# Designing a minibinder for a ribosomal-protein-alanine N-acetyltransferase

The target is ribosomal-protein-alanine N-acetyltransferase from Cyanobacteriota.

Target sequence: MTILQLKLLTPDLLPAVVELDRLCLGGLWNESGYQRELDSPNSDLVIWTHPTQGQPLSGLQPISVQVAQTPPLPVIGIGCLWAIVDEAHITLLAIHPDYRGLGLGADLLRALLQLAQQRGLSHATLEVKPSNHIALSLYQKFGFQIAGRRKKYYADTGEDALILWLSGLPSLI

Starting binder, the first baseline: DPEHFTEEEIEELMEKLEALIEEHEYDEEEQEEIDKFMEFLENEGTKVPKKELVKKVFRFMMQYMKIDGADIMDFVLGLLK

Co-folded model of the target and the binder:
């Protein structure tokens, strides 16, 4: 049994995040891409990692989970938000395949929304494949509503993106 | 008016976007939507508050520009200087 916590990403964990990206996202960003996000004052990067790694989520109580097996990577979840004007854009939300179905994605999303609240943002938005029923169900449980679509947004499948919108962020959590 | 872009700023934005568009190939439907957005910038760009225009430009670039999203974020946030 291993304890994992939600943390802010630190540079020493970049290789682990890149490996997780390859596993979950097909190599969306490389190490320099994640370093760029770490250096940006308009990005928050949150990870599931060991309690002694990363930095605490400032102003939030520790968010922990116990898992049955020792994870094969130091990082088994990654989430990113971009603060653009008054909107939090959730650009990444990925959990290692062997650790799905344990509520880790929901806790990660909640932490991102709490960070958006701390930044004083009013709304959250994201794009999701219609075929990603698990992610869509998760977002709708948090109160995201389908607000539109972008034609042929996903190059790999040719699918439209569903645009999801969450209002009232300052009072949500 | 500090809350709106000038015509010169809109022209510069359009030139930068056109350069990025010219580097890639788009189908007819994509090109039609790109043309509509460029027309919107030309006709309405100075009339929309800066913050609202930046959000529209970001969404357009994320959908149509074939560059890294972090470059897009830096580009659009740079418009608010």
């Amino acid at each position: 049994m291993t304890i994992l916590q939600l943390k802010l990403l630190t540079p020493d964990l970049l290789p682990a995040v890149v490996e997780l990206d390859r596993l979950c996202l097909g190599g969306l960003w490389n190490e320099s891409g994640y370093q760029r996000e770490l250096d940006s004052p308009n990005s928050d990067l949150v990870i599931w990692t060991h309690p002694t790694q990363g930095q605490p989520l400032s102003g939030l109580q520790p968010i922990s989970v116990q898992v049955a097996q020792t994870p094969p990577l130091p990082v088994i979840g990654i989430g990113c938000l971009w603060a653009i004007v008054d909107e939090a854009h959730i650009t990444l939300l990925a959990i290692h395949p062997d650790y799905r179905g344990l509520g880790l994605g929901a806790d990660l999303l909640r932490a991102l929304l709490q960070l958006a609240q701390q930044r004083g943002l009013s709304h959250a938005t994201l794009e999701v494949k219609p075929s990603n029923h698990i992610a869509l169900s998760l977002y709708q449980k948090f109160g995201f509503q389908i607000a539109g679509r972008r034609k042929k947004y996903y190059a790999d499948t040719g699918e439209d993106a569903l645009i999801l919108w969450l209002s009232g962020l300052p009072s949500l959590i | 008016d500090p809350e709106h872009f000038t015509e010169e700023e809109i022209e510069e934005l359009m030139e930068k976007l056109e350069a990025l568009i010219e580097e890639h190939e788009y189908d007819e439907e994509e090109q039609e939507e790109i043309d509509k957005f460029m027309e919107f910038l030309e006709n309405e760009g100075t009339k929309v508050p800066k913050k609202e225009l930046v959000k529209k430009v970001f969404r357009f670039m994320m959908q149509y520009m074939k560059i890294d999203g972090a470059d897009i974020m830096d580009f659009v946030l740079g418009l608010l200087k």

All structures and binding outcomes here are computed predictions, not measurements.

## 1. What do R59->M and L77->I do to the binder?

Result: Predicted affinity decreases. In the binder's third helix, R59 forms a salt bridge with target E87, whereas methionine only grazes target R150 and I163. In the fourth helix, isoleucine gives up L77's packing against target N42 and I84. Either loss could matter.

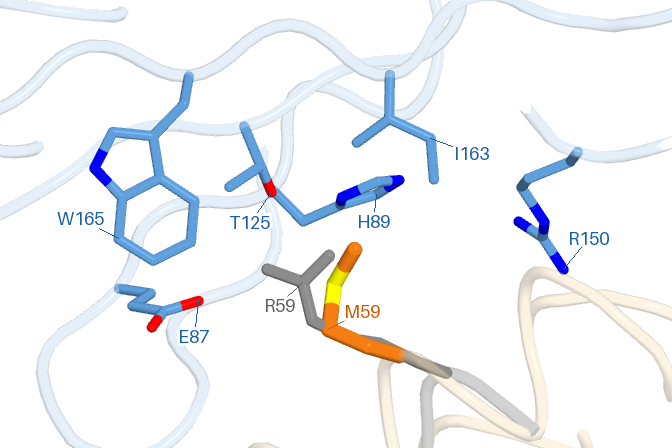
R59->M near target E87, R150 and I163, with the old side chain gray, the new one orange and target residues blue. These views use one predicted model apiece and draw its polar contacts as dashes; the description keeps to bonds found in a majority of the models.

## 2. How does V54->L fare with K55->M?

Result: The variant ranks lower. Leucine improves contact with target V85, but methionine, while touching target I84, V85 and E87, cannot keep K55's salt bridges to D86 and E87. This acidic patch probably favors a positive partner.

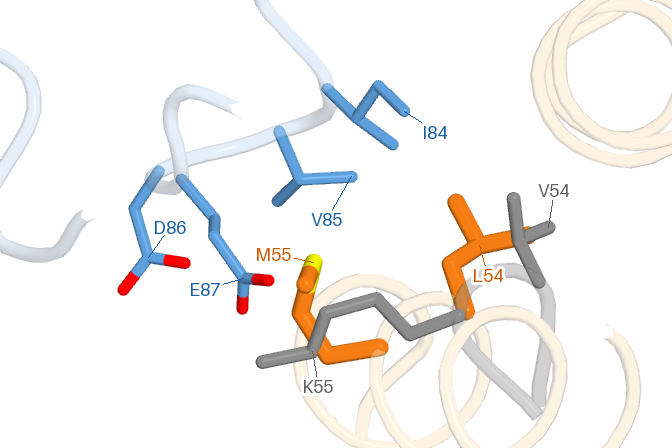
V54->L and K55->M beside target I84, V85, D86 and E87.

## 3. What happens with K55->I and M62->V?

Result: Predicted affinity falls sharply, and the binder cannot be placed reliably. The mutations remove K55's salt bridges and the methionine that rests against target W82. Both new residues are β-branched, which may also strain the third helix.

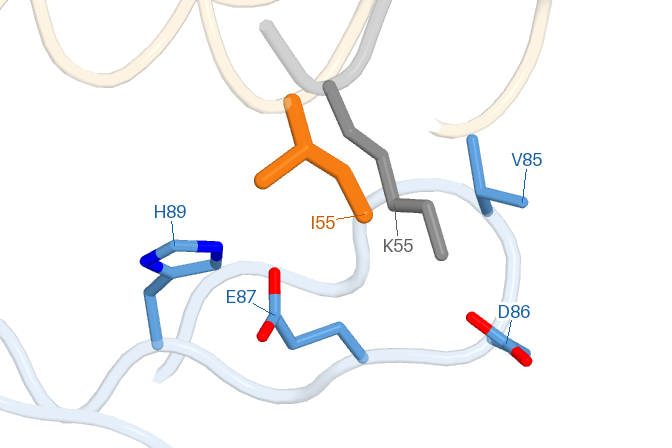
K55->I near target V85, D86 and E87.

## 4. What about F58->R with R59->K?

Result: This pair ranks far lower, with no dependable bound structure. In the baseline, F58 lies against target W82, I84 and H89, a largely nonpolar surface where burying a charge is probably costly. Lysine keeps the charge at 59 but has less reach toward target E87.

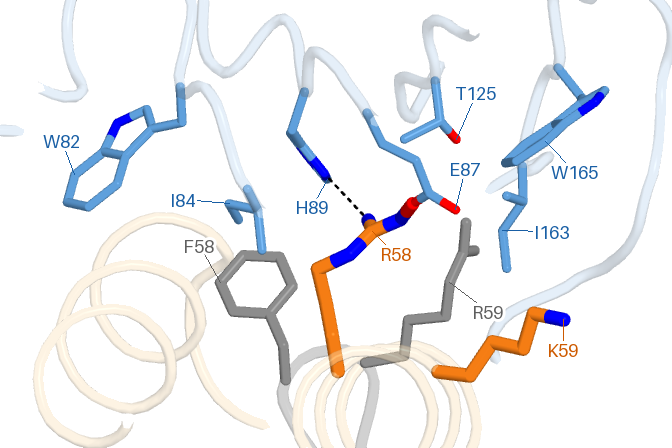
F58->R and R59->K near target W82, I84, E87 and H89.

## 5. How do R59->H and M62->L compare with the baseline?

Result: Predicted affinity increases, and both mutations enter the baseline. R59 pairs with target E87 but also puts a positive charge next to target R150. Histidine, usually neutral, hydrogen-bonds to both and makes a backbone hydrogen bond with R150, plausibly keeping polar contacts without the repulsion. Leucine at 62 shifts contact from target W82 to H89. The two contributions cannot be separated.

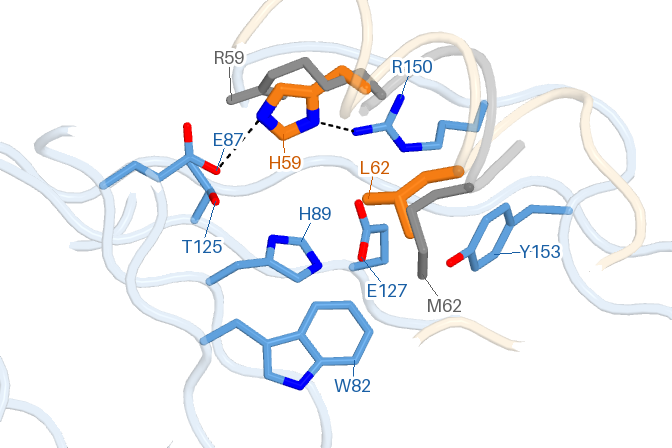
R59->H and M62->L among target W82, E87, H89 and R150.

## 6. What follows from F58->L and Q63->P?

Result: The design ranks lower. Leucine keeps target I84 but misses W82 and H89, which the phenyl ring reaches. Proline retains Q63's contact with target R150 and adds Y153, yet it lacks a backbone NH and may disturb the third helix.

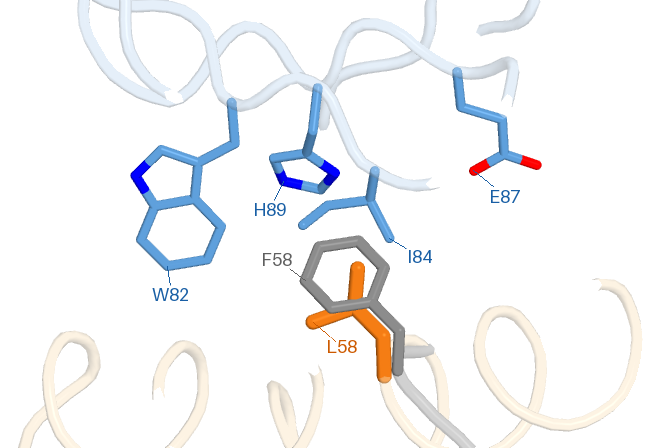
F58->L near target W82, I84 and H89.

## 7. What is the effect of E29->R and K51->R?

Result: Predicted affinity drops. Binder E29, in the second helix, loses its salt bridge with target K151, and the arginine replacing it finds no lasting partner. Position 51 touches target V85 either way, so the charge reversal is the likelier cause.

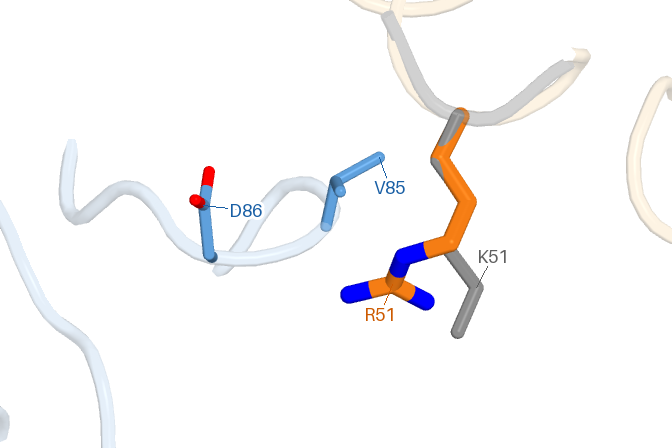
K51->R beside target V85 and D86.

## 8. And K51->R with A70->M?

Result: The variant ranks higher and becomes the baseline, with both mutations. In the fourth helix, alanine touches only target R36, while the longer methionine also reaches E37. R51 still rests against target V85, and binder V54 and L77 gain contact with V85 and I84, respectively. Methionine's reach is a plausible source of the gain, though it is not tested alone.

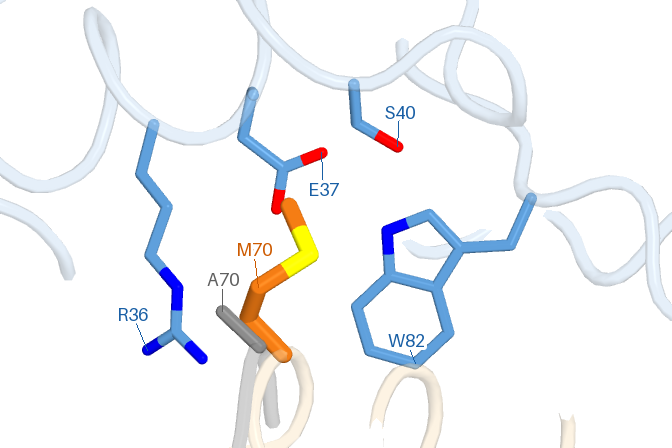
A70->M near target R36, E37 and W82.

## 9. How does the binder respond to R51->E and M73->W?

Result: Predicted affinity decreases steeply. Tryptophan keeps M73's contacts with target N42, W82 and I84 and adds a hydrogen bond to E37. However, binder D71 loses its salt bridge to target R36, and binder V54 and L77 lose packing, suggesting that the bulky ring shifts the fit. E51 still touches target V85 but brings negative charge near D86.

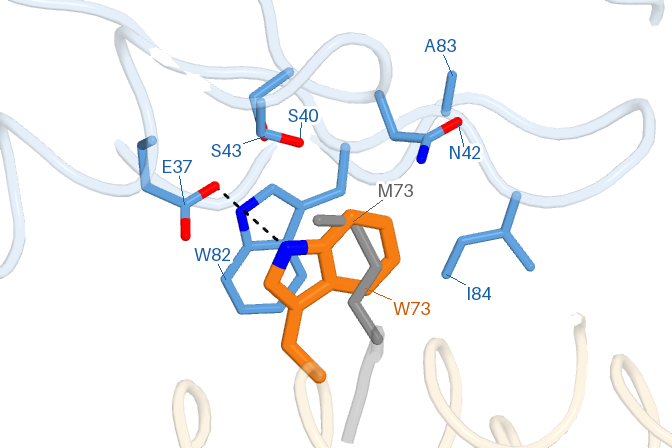
M73->W among target E37, N42, W82 and I84.

## 10. What do E29->Y and L62->K change?

Result: The ranking is essentially unchanged, so the baseline stays. Tyrosine swaps the salt bridge to target K151 for packing against it. Lysine trades L62's contacts with target H89 and R150 for a hydrogen bond to Y153. Gains and losses may cancel.

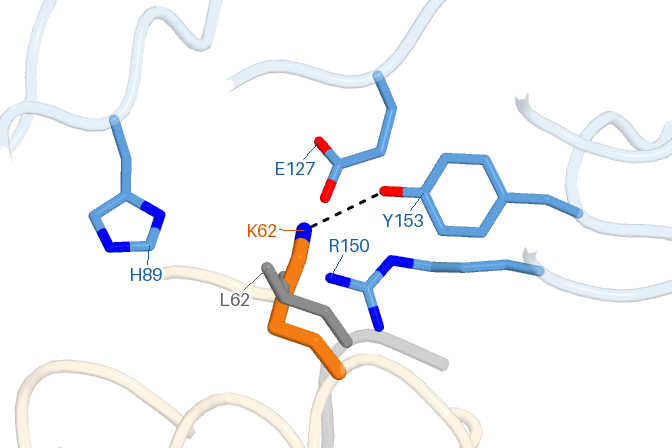
L62->K near target H89, R150 and Y153.

## 11. Where do R51->K and L77->M leave the design?

Result: Predicted affinity holds about steady, and neither mutation is kept. Lysine touches target V85 as arginine does. Methionine only brushes target N42 and A83, so L77's closer fit against N42 and I84 appears dispensable.

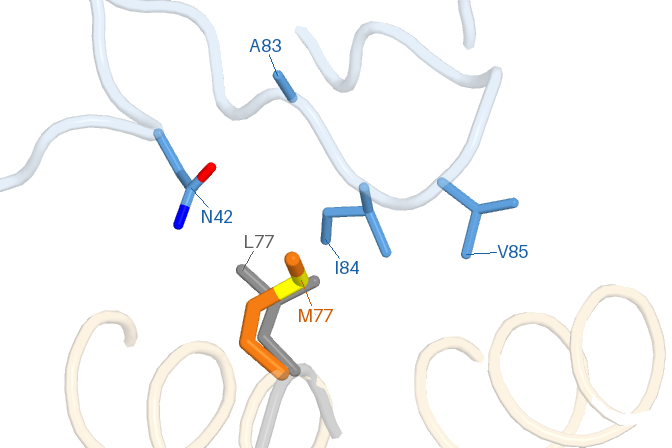
L77->M near target N42, A83 and I84.

## 12. How do V54->A and F58->M perform?

Result: They rank far lower. Alanine no longer reaches target V85. Methionine keeps target I84 and H89 but loses W82, and binder L62 comes away from H89. As with leucine at 58, losing the ring's contact with W82 accompanies a decline, though both variants carry a second mutation.

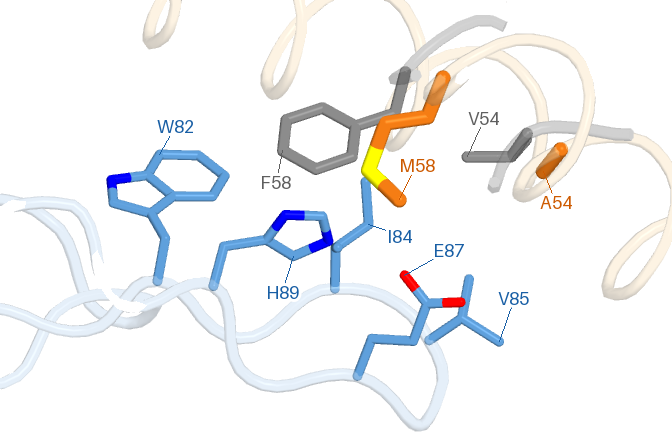
V54->A and F58->M near target W82, I84, V85 and H89.

## 13. What comes of E30->M and L77->I?

Result: The variant ranks about level with the baseline and is not adopted. Binder E30 only skims target K151, whereas methionine lies against K152, with no evident net benefit. Isoleucine here preserves leucine's contacts with target N42 and I84, again suggesting tolerance at 77.

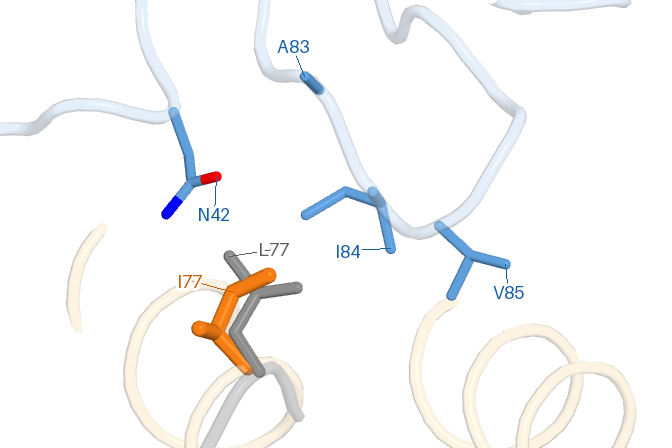
L77->I beside target N42 and I84.

## 14. What happens with D27->Q and M70->K?

Result: There is a large decrease in predicted affinity. Glutamine removes the salt bridge from binder loop residue D27 to target K151. Lysine at 70 gains a salt bridge to target E37, contact with target W29 and a backbone hydrogen bond with R36. The lost loop anchor, or positive charge beside R36, may outweigh these additions.

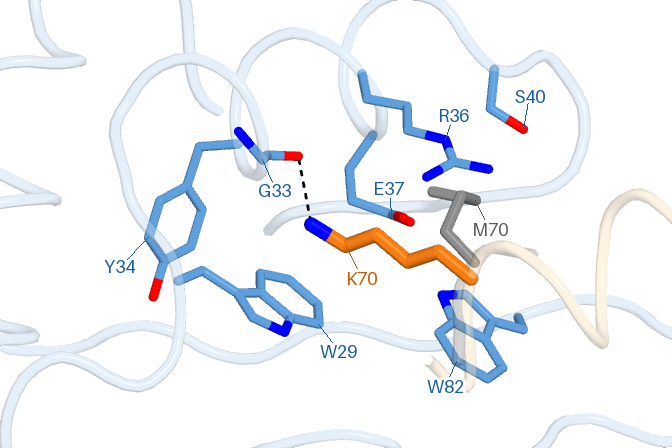
M70->K near target W29, R36 and E37.

## 15. How does Q63->E fare with V76->L?

Result: The pair ranks much lower. Glutamate stays against target R150 but loses Q63's hydrogen bond to the backbone of R149, perhaps because it cannot donate one. Leucine touches target I84 as valine does, while binder L77 loses that contact. These modest changes do not fully explain so large a drop.

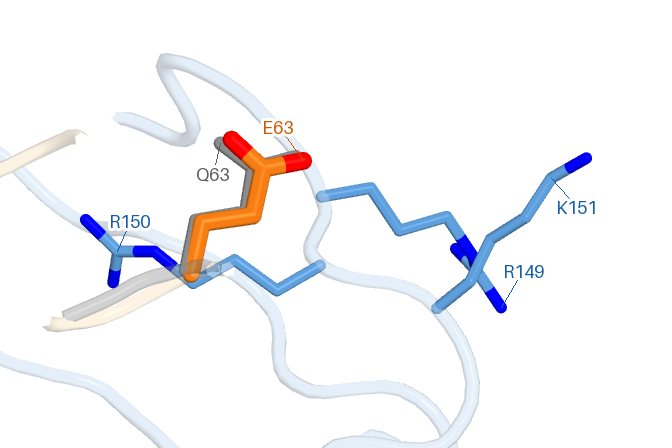
Q63->E near target R149, R150 and K151.

## 16. What about H59->Y and D71->Q?

Result: Predicted affinity declines. Tyrosine hydrogen-bonds to target E87 and T125 but loses histidine's hydrogen bonds with R150. Glutamine removes D71's salt bridge to target R36, and binder D74 loses its own as well. New contacts from binder K55 and Q63 apparently do not compensate.

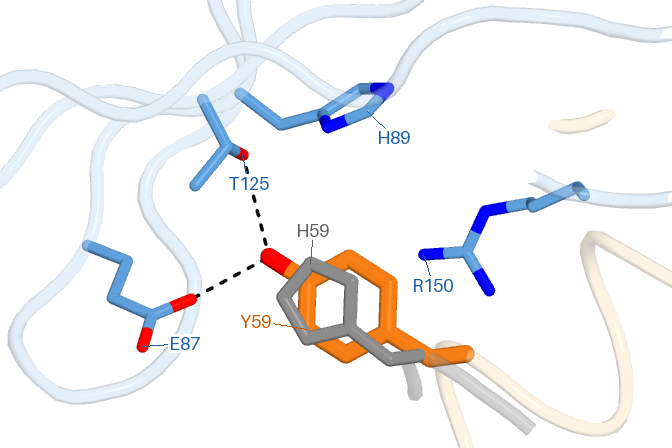
H59->Y among target E87, T125 and R150.

## 17. What is the effect of M14->Y and M73->L?

Result: The design ranks higher, and both mutations join the baseline. Position 14, in the first helix, has no lasting target contact before or after. Leucine at 73 keeps target W82 and I84 but drops N42, and binder L77 loses I84. The contacts do not explain the gain; a snugger leucine or a steadier binder fold are possibilities.

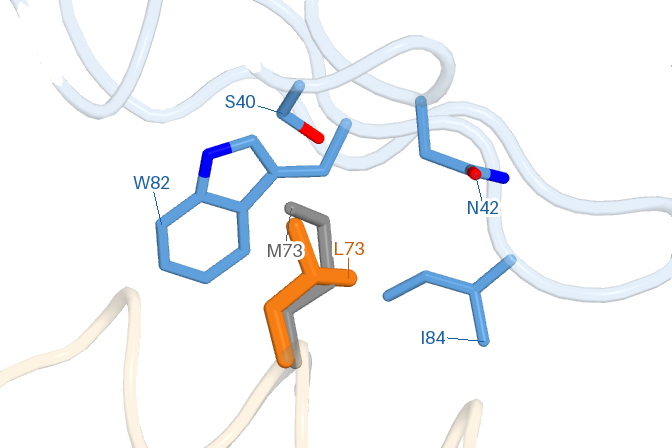
M73->L near target N42, W82 and I84.

## 18. What do Q63->L and L80->K do?

Result: Predicted affinity decreases greatly. Leucine touches target E127, R150, Y153 and I163, but cannot make Q63's hydrogen bond, now to the backbone of target K151. Binder H59 also loses its hydrogen bonds with R150, and lysine gives up L80's faint contact with target V85. The broader packing seems a poor exchange for this polar network.

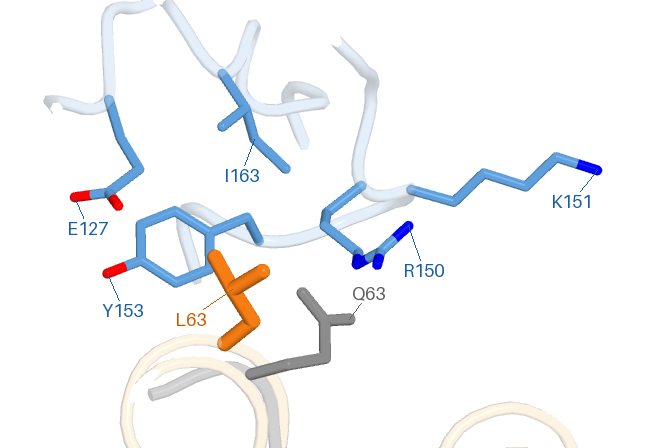
Q63->L among target E127, R150, K151, Y153 and I163.

## Which design ranks highest?

Variant 17 does, carrying M14->Y, K51->R, R59->H, M62->L, A70->M and M73->L. It ranks far higher than the starting binder, and its interface is predicted with confidence.

Final sequence: DPEHFTEEEIEELYEKLEALIEEHEYDEEEQEEIDKFMEFLENEGTKVPKRELVKKVFHFMLQYMKIDGMDILDFVLGLLK

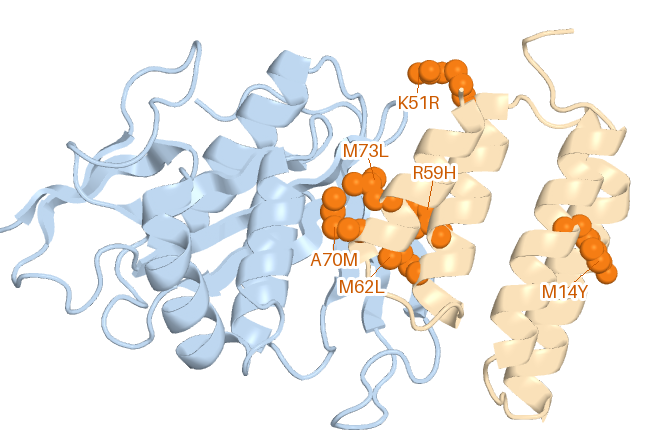
The final complex, with the target pale blue, the binder pale orange and the side chains that differ from the start as orange spheres.

## What does this target want from a binder?

Because mutations come in pairs, these preferences are inferred. The predictions favor a nonpolar center over target W82, I84, V85 and H89, with an aromatic ring at binder position 58, leucine at 73 and valine at 54. Leucine serves at 62, although that position and 77 tolerate some substitutions. Methionine at 70 extends the contact to target R36 and E37.

Near target E87 and R150, the predictions favor neutral hydrogen-bonding side chains: histidine at binder 59, and glutamine at 63 to reach the target backbone. Around the edges, they favor complementary charges. Binder K55 pairs with target D86, with arginine or lysine nearby at 51. Binder D27 and E29 face target K151 and K152, while binder D68, D71 and D74 meet target R36.

The predictions argue against replacing the ring at 58, a bulky tryptophan at 73, and positive charge at 29 or 70. They also disfavor trading the polar contacts at 55, 59 or 63 for nonpolar packing, even when the new side chain touches more of the target.